The surface this antibody covers is a patch of proline-rich loops, flanked by helices, on the CheB-type methylesterase domain of protein-glutamate methylesterase/protein-glutamine glutaminase from Caldanaerobacter subterraneus subsp. tengcongensis. It offers hydrophobic side chains, exposed backbone and scattered charges. All structures and binding effects described here are computed, not measured.

Target sequence: ISKKEIVVVIGVSTGGPKTLMEILPYLPSDFPAAVLVVQHMPPGFTQSFAQRLDQSCNLKVKEAEDKAFIEPGTVIIAKGGWHLVVERDSRSSKLITRLTQKPEETLYKPSINVTMKSVLENVDGRNIIGILLTGMGDDGADMMVEIRKRGGLTIAESQETAIVYGMPRAAVERGGAEIVAPAYKISDILLKKVNEY

Starting antibody Fv: VH: EVQLVESGGGLVQPGGSLRLSCAASGFTFSSSAMHWVRQAPGKGLEWVAGIVIYNGHTYYADSVKGRFTISADTSKNTAYLQMNSLRAEDTAVYYCARSVWTGGDAFDYWGQGTLVTVSS VL: DIQMTQSPSSLSASVGDRVTITCRASQFAIPKFLAWYQQKPGKAPKLLIYGASNLQSGVPSRFSGSGSGTDFTLTISSLQPEDFATYYCQQAQNKTYTFGQGTKVEIK

Predicted structure:
């Protein structure tokens, strides 16, 4: 656990709040991975969303802040209106969050691809678990392919439970999903994989 | 073998303070969470506080928030419970217990307990 | 917070009896975080079951757990002399740990 920086990155859109409630509350209080959640959501909604999730989870859940350390055993919710980017602190080399408007021209802020790309640039790909859930469009699908190519585990929500089978379908069709599973099974898959490190 | 040994209990007046210690051995302390659970005489079990060792996150029962502080020292493999503003209803045997994330946060090992009596 | 209500609060049974203890949660309890403990007088509790139905290492197979939703059960298939004790259920959900009130199992 202390030897590996395990990062779970979850991308989700339409129906996401309901779908996340089938996954995040099932993670134990000392789950030894950092969990980044990119839910497509407008500015002004993500703080209360994070607070609601926090009340229902054993892990601490918080809205992303600029220049905060990314700790294992924490869920960080990307802030509506901003991209969530992972960097390394220049003094400690620990993972930190950054909030940025760039790239400006994305369909969504936060964008799932932007966050996943930053994780790939800063974390050993084998220590990344990429999860793409319900949502329209294909945000996140390309970076799921890259996570898989770099040896990370990739999970796409199955059509059985996806409220909108767009983003996970795109990941599957592009070869970016190693596992396809209904939402209610994803927490057990996560627990098994993290235990294997 | 996993061992948890509590110490620091005793008699204290209302409004007083005590610090309990839980010395741990036989497992990787930094890979666990530590908890305090109390049992008033003749009563059931009540969870008090928990700490996840590797990230320092702490959790408290509503009955003790603002009065008790859980902490840990990984160099000594020891968890602590600082109890301030003690009340008669805090009188109990205090157990420390371990949980590991693969066990569903259940308390798989317990110490033998230390008695705290709050009385004038 | 989720309240855990055990029934019965006490029972008398003979060696060899099948004993069933129930625990009801005030709202949905995730089985992964539901545990059962045994406590003998003057001793610390001992974990029997975790995850609603998983037997802790070293616990005899006569103990079993089941349940989902709001209703959970601990069963002792053939009571032994060493099983006379108080039993507690526990949930570990929403950043809190809540125990049932306990069930005392006494010799008849």
């Amino acid at each position: 656990i202390s030897k590996k920086e395990i990062v779970v990155v979850i991308g989700v859109s339409t129906g996401g709040p309901k779908t996340l409630m089938e996954i995040l509350p099932y993670l134990p209080s000392d789950f030894p991975a950092a969990v980044l959640v990119v839910q497509h959501m407008p500015p002004g909604f993500t703080q209360s969303f994070a607070q609601r999730l926090d009340q229902s989870c054993n892990l601490k859940v918080k809205e992303a802040e600029d220049k905060a350390f990314i700790e294992p055993g924490t869920v960080i919710i990307a802030k509506g209106g901003w991209h969530l980017v992972v960097e390394r602190d220049s003094r400690s080399s620990k993972l930190i969050t950054r909030l940025t408007q760039k790239p400006e021209e994305t369909l969504y802020k936060p964008s799932i691809n932007v966050t996943m790309k930053s994780v790939l640039e800063n974390v050993d790909g084998r220590n990344i678990i990429g999860i793409l859930l319900t949502g329209m469009g294909d945000d996140g699908a390309d970076m799921m392919v890259e996570i898989r190519k770099r040896g990370g585990l990739t999970i796409a929500e199955s059509q059985e439970t996806a409220i909108v089978y767009g983003m996970p379908r795109a990941a599957v069709e592009r070869g970016g999903a190693e596992i396809v599973a209904p939402a209610y099974k994803i927490s057990d898959i996560l627990l098994k994989k993290v235990n294997e490190y | 073998e996993v061992q948890l040994v509590e110490s620091g209990g005793g008699l204290v007046q209302p409004g007083g303070s005590l610090r309990l210690s839980c010395a741990a051995s036989g497992f990787t302390f930094s890979s666990s969470a530590m908890h305090w659970v109390r049992q008033a005489p003749g009563k059931g079990l009540e969870w008090v506080a928990g700490i996840v060792i590797y990230n320092g996150h702490t959790y408290y029962a509503d009955s003790v928030k603002g009065r008790f502080t859980i902490s840990a020292d990984t160099s000594k493999n020891t968890a602590y419970l600082q109890m301030n503003s003690l009340r008669a209803e805090d009188t109990a045997v205090y157990y420390c217990a371990r949980s590991v994330w693969t066990g569903g946060d259940a308390f798989d090992y317990w110490g033998q307990g230390t008695l705290v009596t709050v009385s004038s | 917070d989720i309240q855990m209500t055990q029934s019965p609060s006490s029972l008398s049974a003979s060696v060899g009896d099948r004993v069933t203890i129930t625990c009801r949660a005030s709202q949905f309890a995730i089985p992964k975080f539901l545990a059962w403990y045994q406590q003998k007088p003057g001793k610390a509790p001992k974990l029997l079951i975790y995850g609603a139905s998983n037997l802790q290492s070293g616990v005899p197979s006569r103990f079993s757990g089941s349940g989902s939703g709001t209703d959970f059960t601990l069963t002792i298939s053939s009571l032994q002399p060493e099983d006379f004790a108080t039993y507690y259920c526990q949930q570990a959900q929403n950043k809190t740990y809540t125990f049932g009130q306990g069930t005392k199992v006494e010799i008849k």

Antibody residues carry H: or L: for the heavy or light chain, and target residues have no prefix. Numbering runs sequentially along each chain. Each design is built on, and compared with, the best so far, called the incumbent.

We begin with H:W101I/L:K95D. In CDR-H3, H:Trp101 lies against Pro28, Asp30, Phe31, Pro32, Leu191, Val194 and Asn195. In CDR-L3, L:Lys95 forms a salt bridge with Asp54 and hydrogen bonds to nearby backbone. Modelled with the target, the variant seems a far weaker binder. No reliable pose emerges. Isoleucine probably covers too little surface, while aspartate would face a like charge.

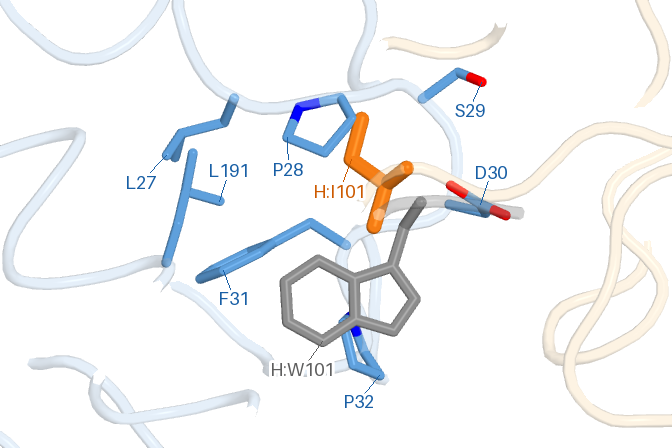
H:W101I overlaid on the earlier pose near Pro28, Phe31 and Leu191, with the old side chain gray, the new one orange and target residues blue. Each close-up shows one of several predicted models, with close polar atoms joined by dashes; the text counts only contacts that most of the models share.

Next is H:H57R/H:V100T/H:W101Y. H:His57 in CDR-H2 rests on Lys60 and hydrogen bonds to Glu71, H:Val100 grazes Asp30, and H:Trp101 bridges loop and helix. Versus the incumbent, this is predicted to be much the weaker binder. H:Arg57 gains a salt bridge to Glu71 and bonds to Gly73 and Thr74, but H:Tyr101 loses Phe31, Leu191 and Val194. The lost hydrophobic packing may outweigh the polar gains.

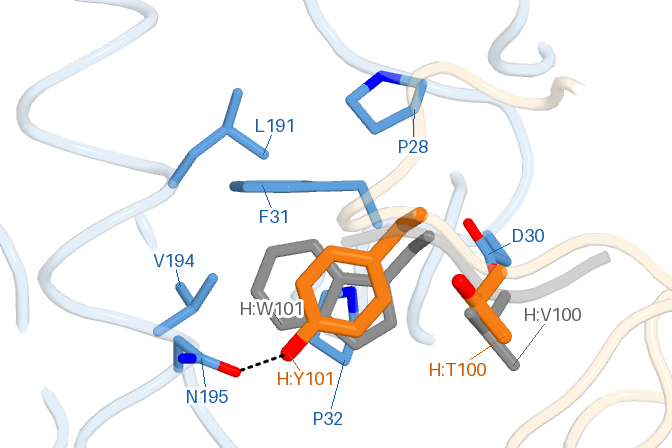
H:W101Y and H:V100T, with Pro28, Asp30, Leu191 and Val194.

H:V100T/L:K32R changes the marginal valine again, along with L:Lys32 in CDR-L1, which touches Tyr26 and Leu191 and pairs with Asp188. The computed effect is favorable, making this the incumbent. H:Thr100 stays marginal, while L:Arg32 keeps the salt bridge and bonds to the Tyr26 backbone. Arginine's extra hydrogen-bond donors may help, though neither mutation is tested alone.

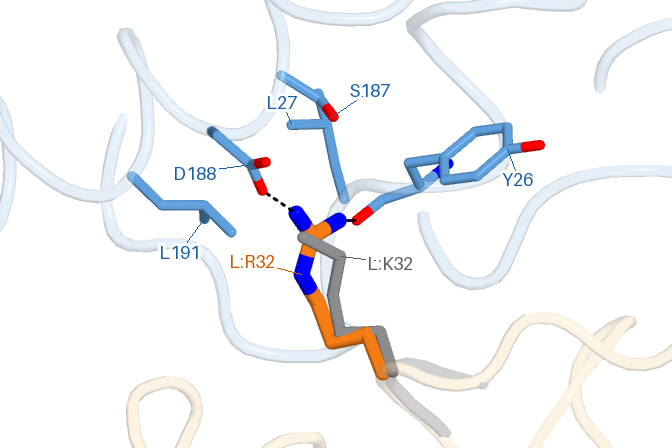
L:K32R, with Tyr26, Asp188 and Leu191.

In H:S30D/H:Y54H/L:R32Y, H:Ser30 has no lasting contact to give up, whereas L:Arg32 holds Asp188. H:Tyr54 in CDR-H2 lies on Asp30, Pro32 and Pro72 and bonds to the backbone of Asp30 and Phe31. Put simply, the model has this antibody sticking far less tightly. Its placement is uncertain, but histidine plausibly lacks tyrosine's reach.

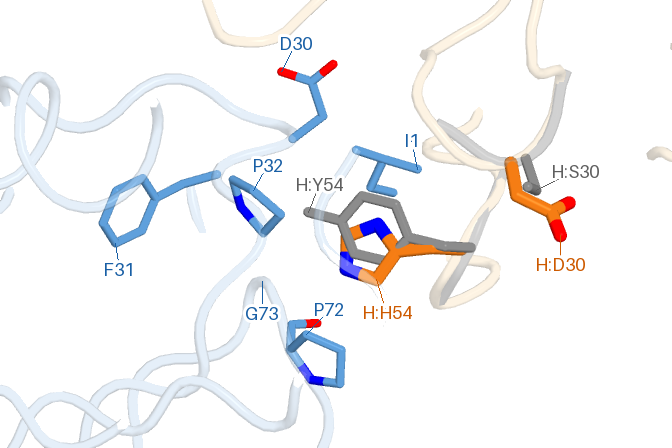
H:Y54H and H:S30D overlaid on the earlier pose near Asp30, Pro32 and Pro72.

H:V52E/H:S99N alters two neighbors of Asp30: H:Val52 leans on it and H:Ser99 brushes it. Checked in silico, the pair looks like a large downgrade, with no dependable pose. A glutamate beside Asp30 would probably be repelled.

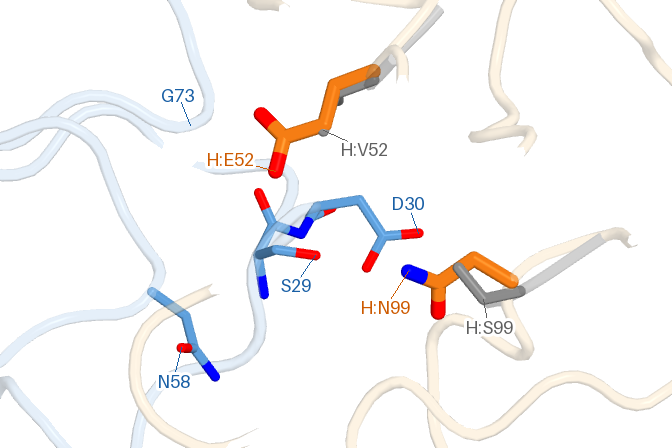
H:V52E and H:S99N overlaid on the earlier pose near Ser29 and Asp30.

H:S30Y/L:F33V replaces the noncontacting serine and L:Phe33, whose ring meets Tyr26, Leu27 and Pro28. The modelled variant appears to bind far more weakly and cannot be placed with confidence. Valine is likely too short to fill the ring's space.

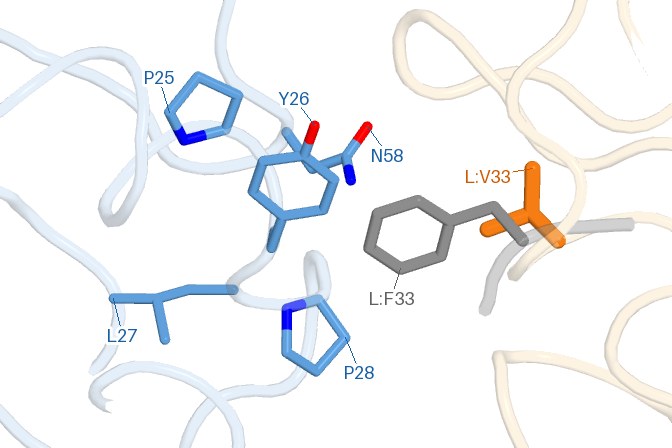
L:F33V, with Tyr26, Leu27 and Pro28.

H:A33S/H:S99R changes residues in CDR-H1 and CDR-H3 that only skim Asp30. Against the incumbent, it is predicted to be the stronger binder and takes over. Both new residues still only skim Asp30. Elsewhere, H:Val52 and H:Tyr59 reach Ser29, while H:Trp101 loses Phe31 and Pro32. These contacts do not readily explain the gain.

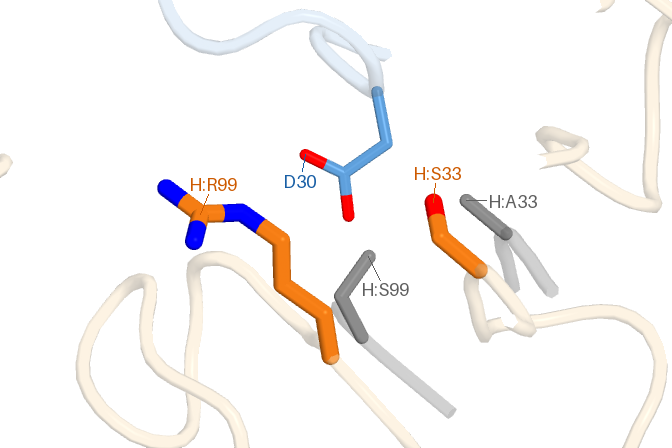
H:S99R and H:A33S, with Asp30.

H:R99S/H:D105N/L:N94K restores the serine at H:99 and changes H:Asp105, which sits near the like-charged Asp30. It also replaces L:Asn94, which touches Ser56 and bonds to Asn58 through its own backbone. The predicted effect is favorable, and all three are carried forward. H:Asn105 hydrogen bonds to Ser29 and Asp30 and packs against Pro28, H:Ser33 now bonds to Asp30, and H:Trp101 regains its lost packing. L:Lys94 keeps the old contacts. Relief of charge repulsion is a plausible cause, though it is not isolated.

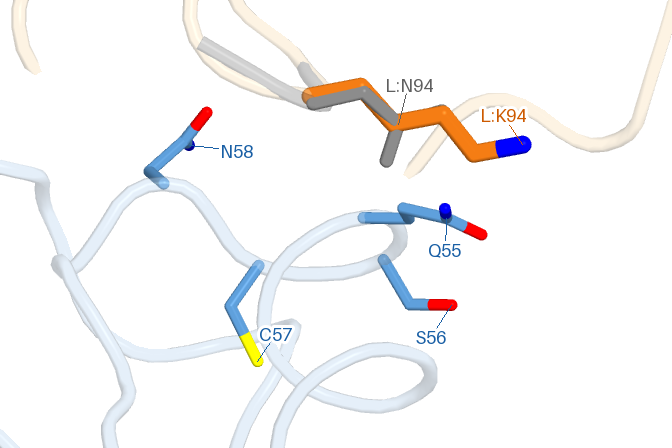
L:N94K, with Ser56 and Asn58.

H:W101Y/L:K94G shrinks the broadly packed tryptophan and removes the side chain lying on Ser56. In plain terms, the antibody is expected to stick much less tightly. H:Tyr101 bonds to Asn195 but misses Phe31 and Leu191, L:Gly94 leaves Ser56, and H:Ser33 and H:Asn105 release Asp30. Tyrosine again seems an incomplete substitute.

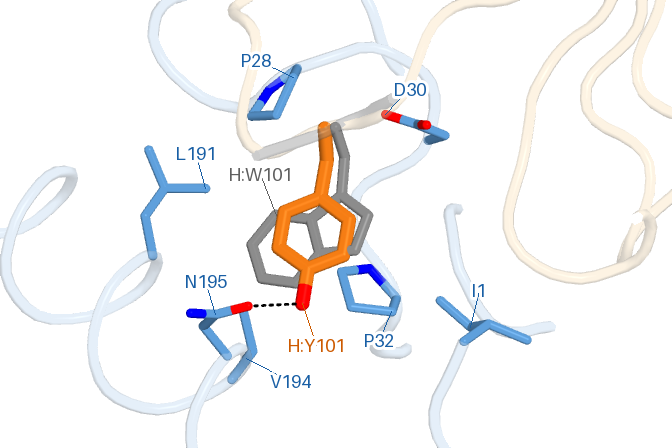
H:W101Y, with Pro28, Asp30, Val194 and Asn195.

H:W101F/L:F33I/L:K95R varies the same tryptophan, the ring on Tyr26 and Pro28, and the lysine paired with Asp54. In silico, it comes out as a steep downgrade. H:Phe101 and L:Arg95 retain their predecessors' contacts, but L:Ile33 makes no stable contact, and H:Tyr59 loses Asn58 and Lys60. Losing the ring at L:33 is the most visible suspect.

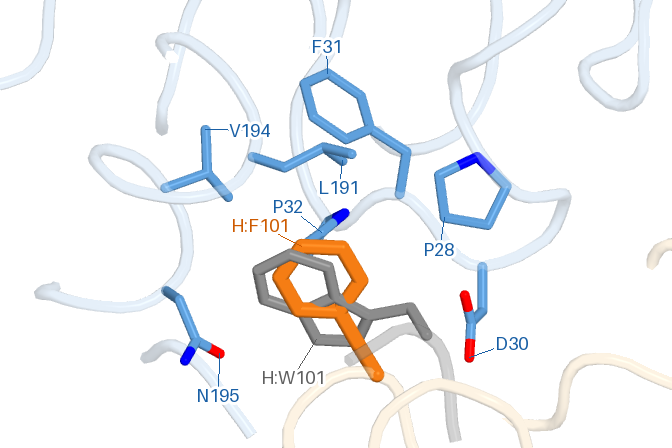
H:W101F, with Pro28, Phe31, Pro32 and Leu191.

L:I30K/L:Y97L replaces L:Ile30, which covers Pro25 and Tyr26, and L:Tyr97, which grazes Ser29. In the modelled complex, binding seems far weaker. L:Lys30 reaches Ser187 and Asp188 but abandons Pro25, and L:Leu97 has no steady partner. Several heavy-chain contacts with Asp30 also disappear, which the new salt bridge apparently cannot repay.

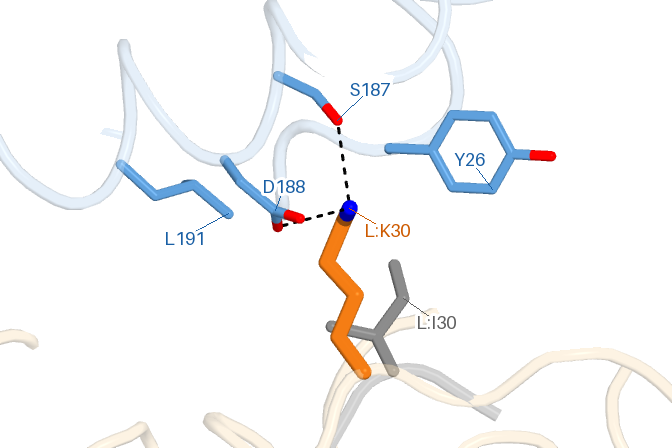
L:I30K, with the earlier binder overlaid on the new pose near Tyr26, Ser187 and Asp188.

H:T100R/L:R32L changes the threonine at the fringe of Asp30 and the arginine now engaging Tyr26, Ser187, Asp188 and Leu191. The variant is predicted to bind about as well as the incumbent, which stays. H:Arg100 remains peripheral, and L:Leu32 merely brushes Tyr26 and Leu191. Either the salt bridge matters less than it appears to, or the added charge near Asp30 compensates.

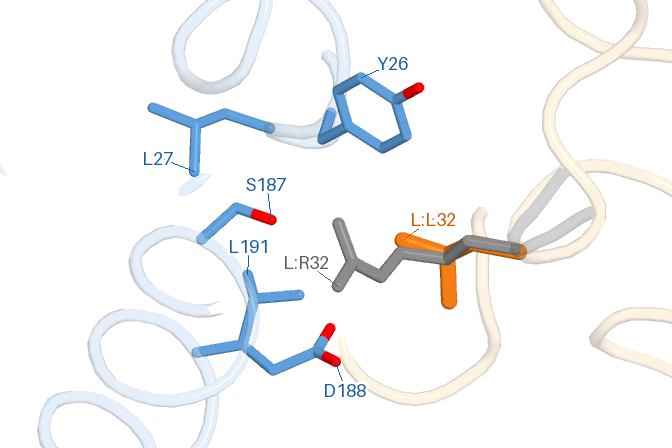
L:R32L, with Tyr26, Asp188 and Leu191.

H:Y54L/L:A92L/L:K94L puts leucine in place of the tyrosine on Asp30, Pro32 and Pro72, and of two CDR-L3 residues whose backbones bond to Asn58. The computed effect is unfavorable. H:Leu54 keeps both prolines but loses its hydrogen bonds, L:Leu92 loses its bond to Asn58, and L:Leu94 preserves the old contacts. Hydrophobic contact alone seems insufficient here.

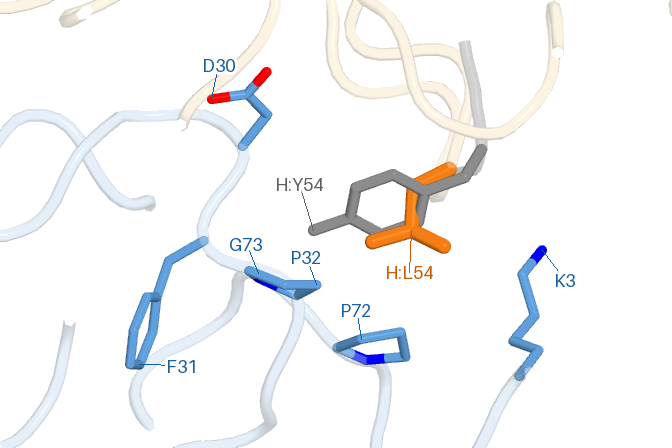
H:Y54L, with Asp30, Phe31, Pro32 and Pro72.

H:N55P/L:Y97K replaces H:Asn55, which bonds to the Pro72 backbone, and the tyrosine near Ser29. Simply put, the predicted grip is far looser. The pose shifts, H:Pro55 lies against Glu71, L:Lys97 stays marginal, and H:Tyr54 loses Asp30. Proline cannot donate a hydrogen bond and may distort CDR-H2.

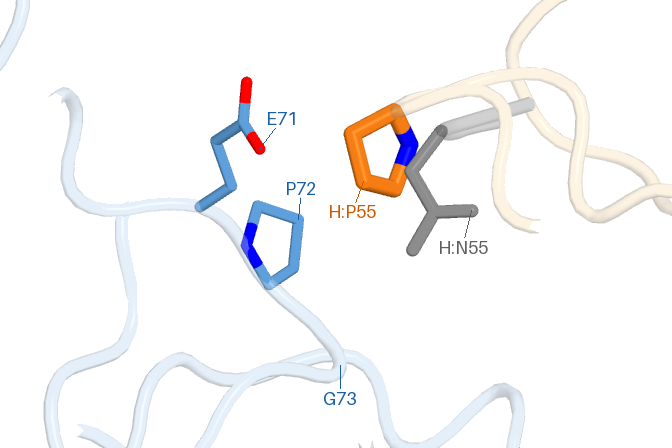
H:N55P, with Glu71, Pro72 and Gly73.

H:S33D/H:Y54D changes two residues that hydrogen bond to Asp30. The in silico check shows a large downgrade, without a trustworthy pose. Two more carboxylates near Asp30 probably repel it, and the tyrosine ring is gone too.

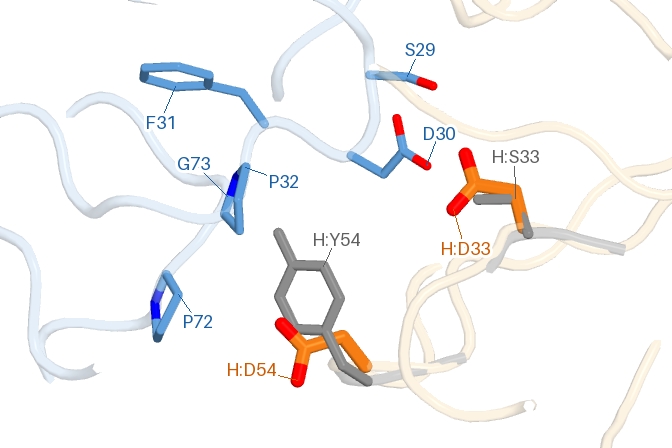
H:Y54D and H:S33D overlaid on the earlier pose near Asp30, Pro32 and Pro72.

L:F28R/L:K95T replaces L:Phe28, at the edge of Tyr26, and the lysine that ties together Asp54, Cys57, Asn58, Leu59 and Lys60. The modelled variant is seemingly a much weaker binder. L:Arg28 finds no lasting partner, and L:Thr95 keeps only Asn58. A short, neutral side chain presumably cannot sustain that network.

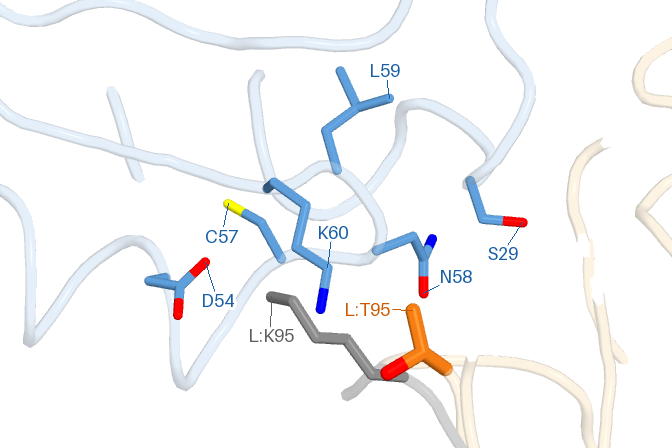
L:K95T, with Asp54, Cys57, Asn58 and Leu59.

The best design overall carries H:A33S/H:V100T/H:D105N/L:K32R/L:N94K. It is predicted to bind far better than the start, and its interface is modelled with confidence.

Final sequence: VH: EVQLVESGGGLVQPGGSLRLSCAASGFTFSSSSMHWVRQAPGKGLEWVAGIVIYNGHTYYADSVKGRFTISADTSKNTAYLQMNSLRAEDTAVYYCARSTWTGGNAFDYWGQGTLVTVSS VL: DIQMTQSPSSLSASVGDRVTITCRASQFAIPRFLAWYQQKPGKAPKLLIYGASNLQSGVPSRFSGSGSGTDFTLTISSLQPEDFATYYCQQAQKKTYTFGQGTKVEIK

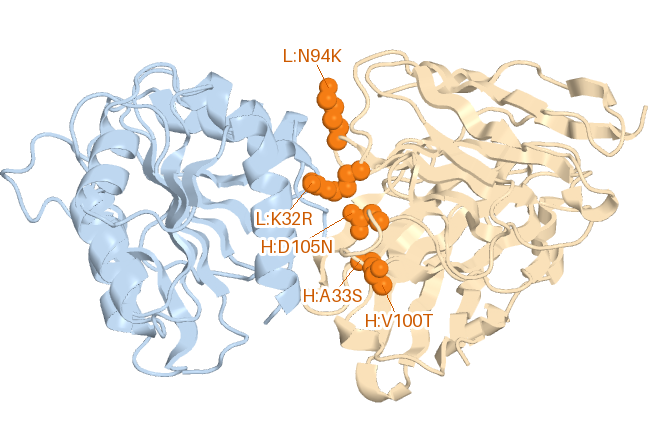
The final complex, with the target pale blue, the antibody pale orange and side chains that differ from the start as orange spheres.

For this target, the predictions favor three aromatic anchors: tryptophan at H:101 between Pro28, Pro32 and the Leu191 helix, tyrosine at H:54 for both packing and backbone hydrogen bonds, and phenylalanine at L:33 on Tyr26 and Pro28. They also favor a long, positive side chain at L:95 facing Asp54, isoleucine at L:30 over Pro25, and a hydrogen-bond donor at H:55. Around Asp30, neutral donors such as H:Ser33 and H:Asn105 fit well, while L:32 and H:100 appear more tolerant. Since the mutations come in groups, these preferences are inferences. The models argue against placing acids near Asp30 or Asp54, shrinking the aromatic anchors, and trading established packing for a new salt bridge.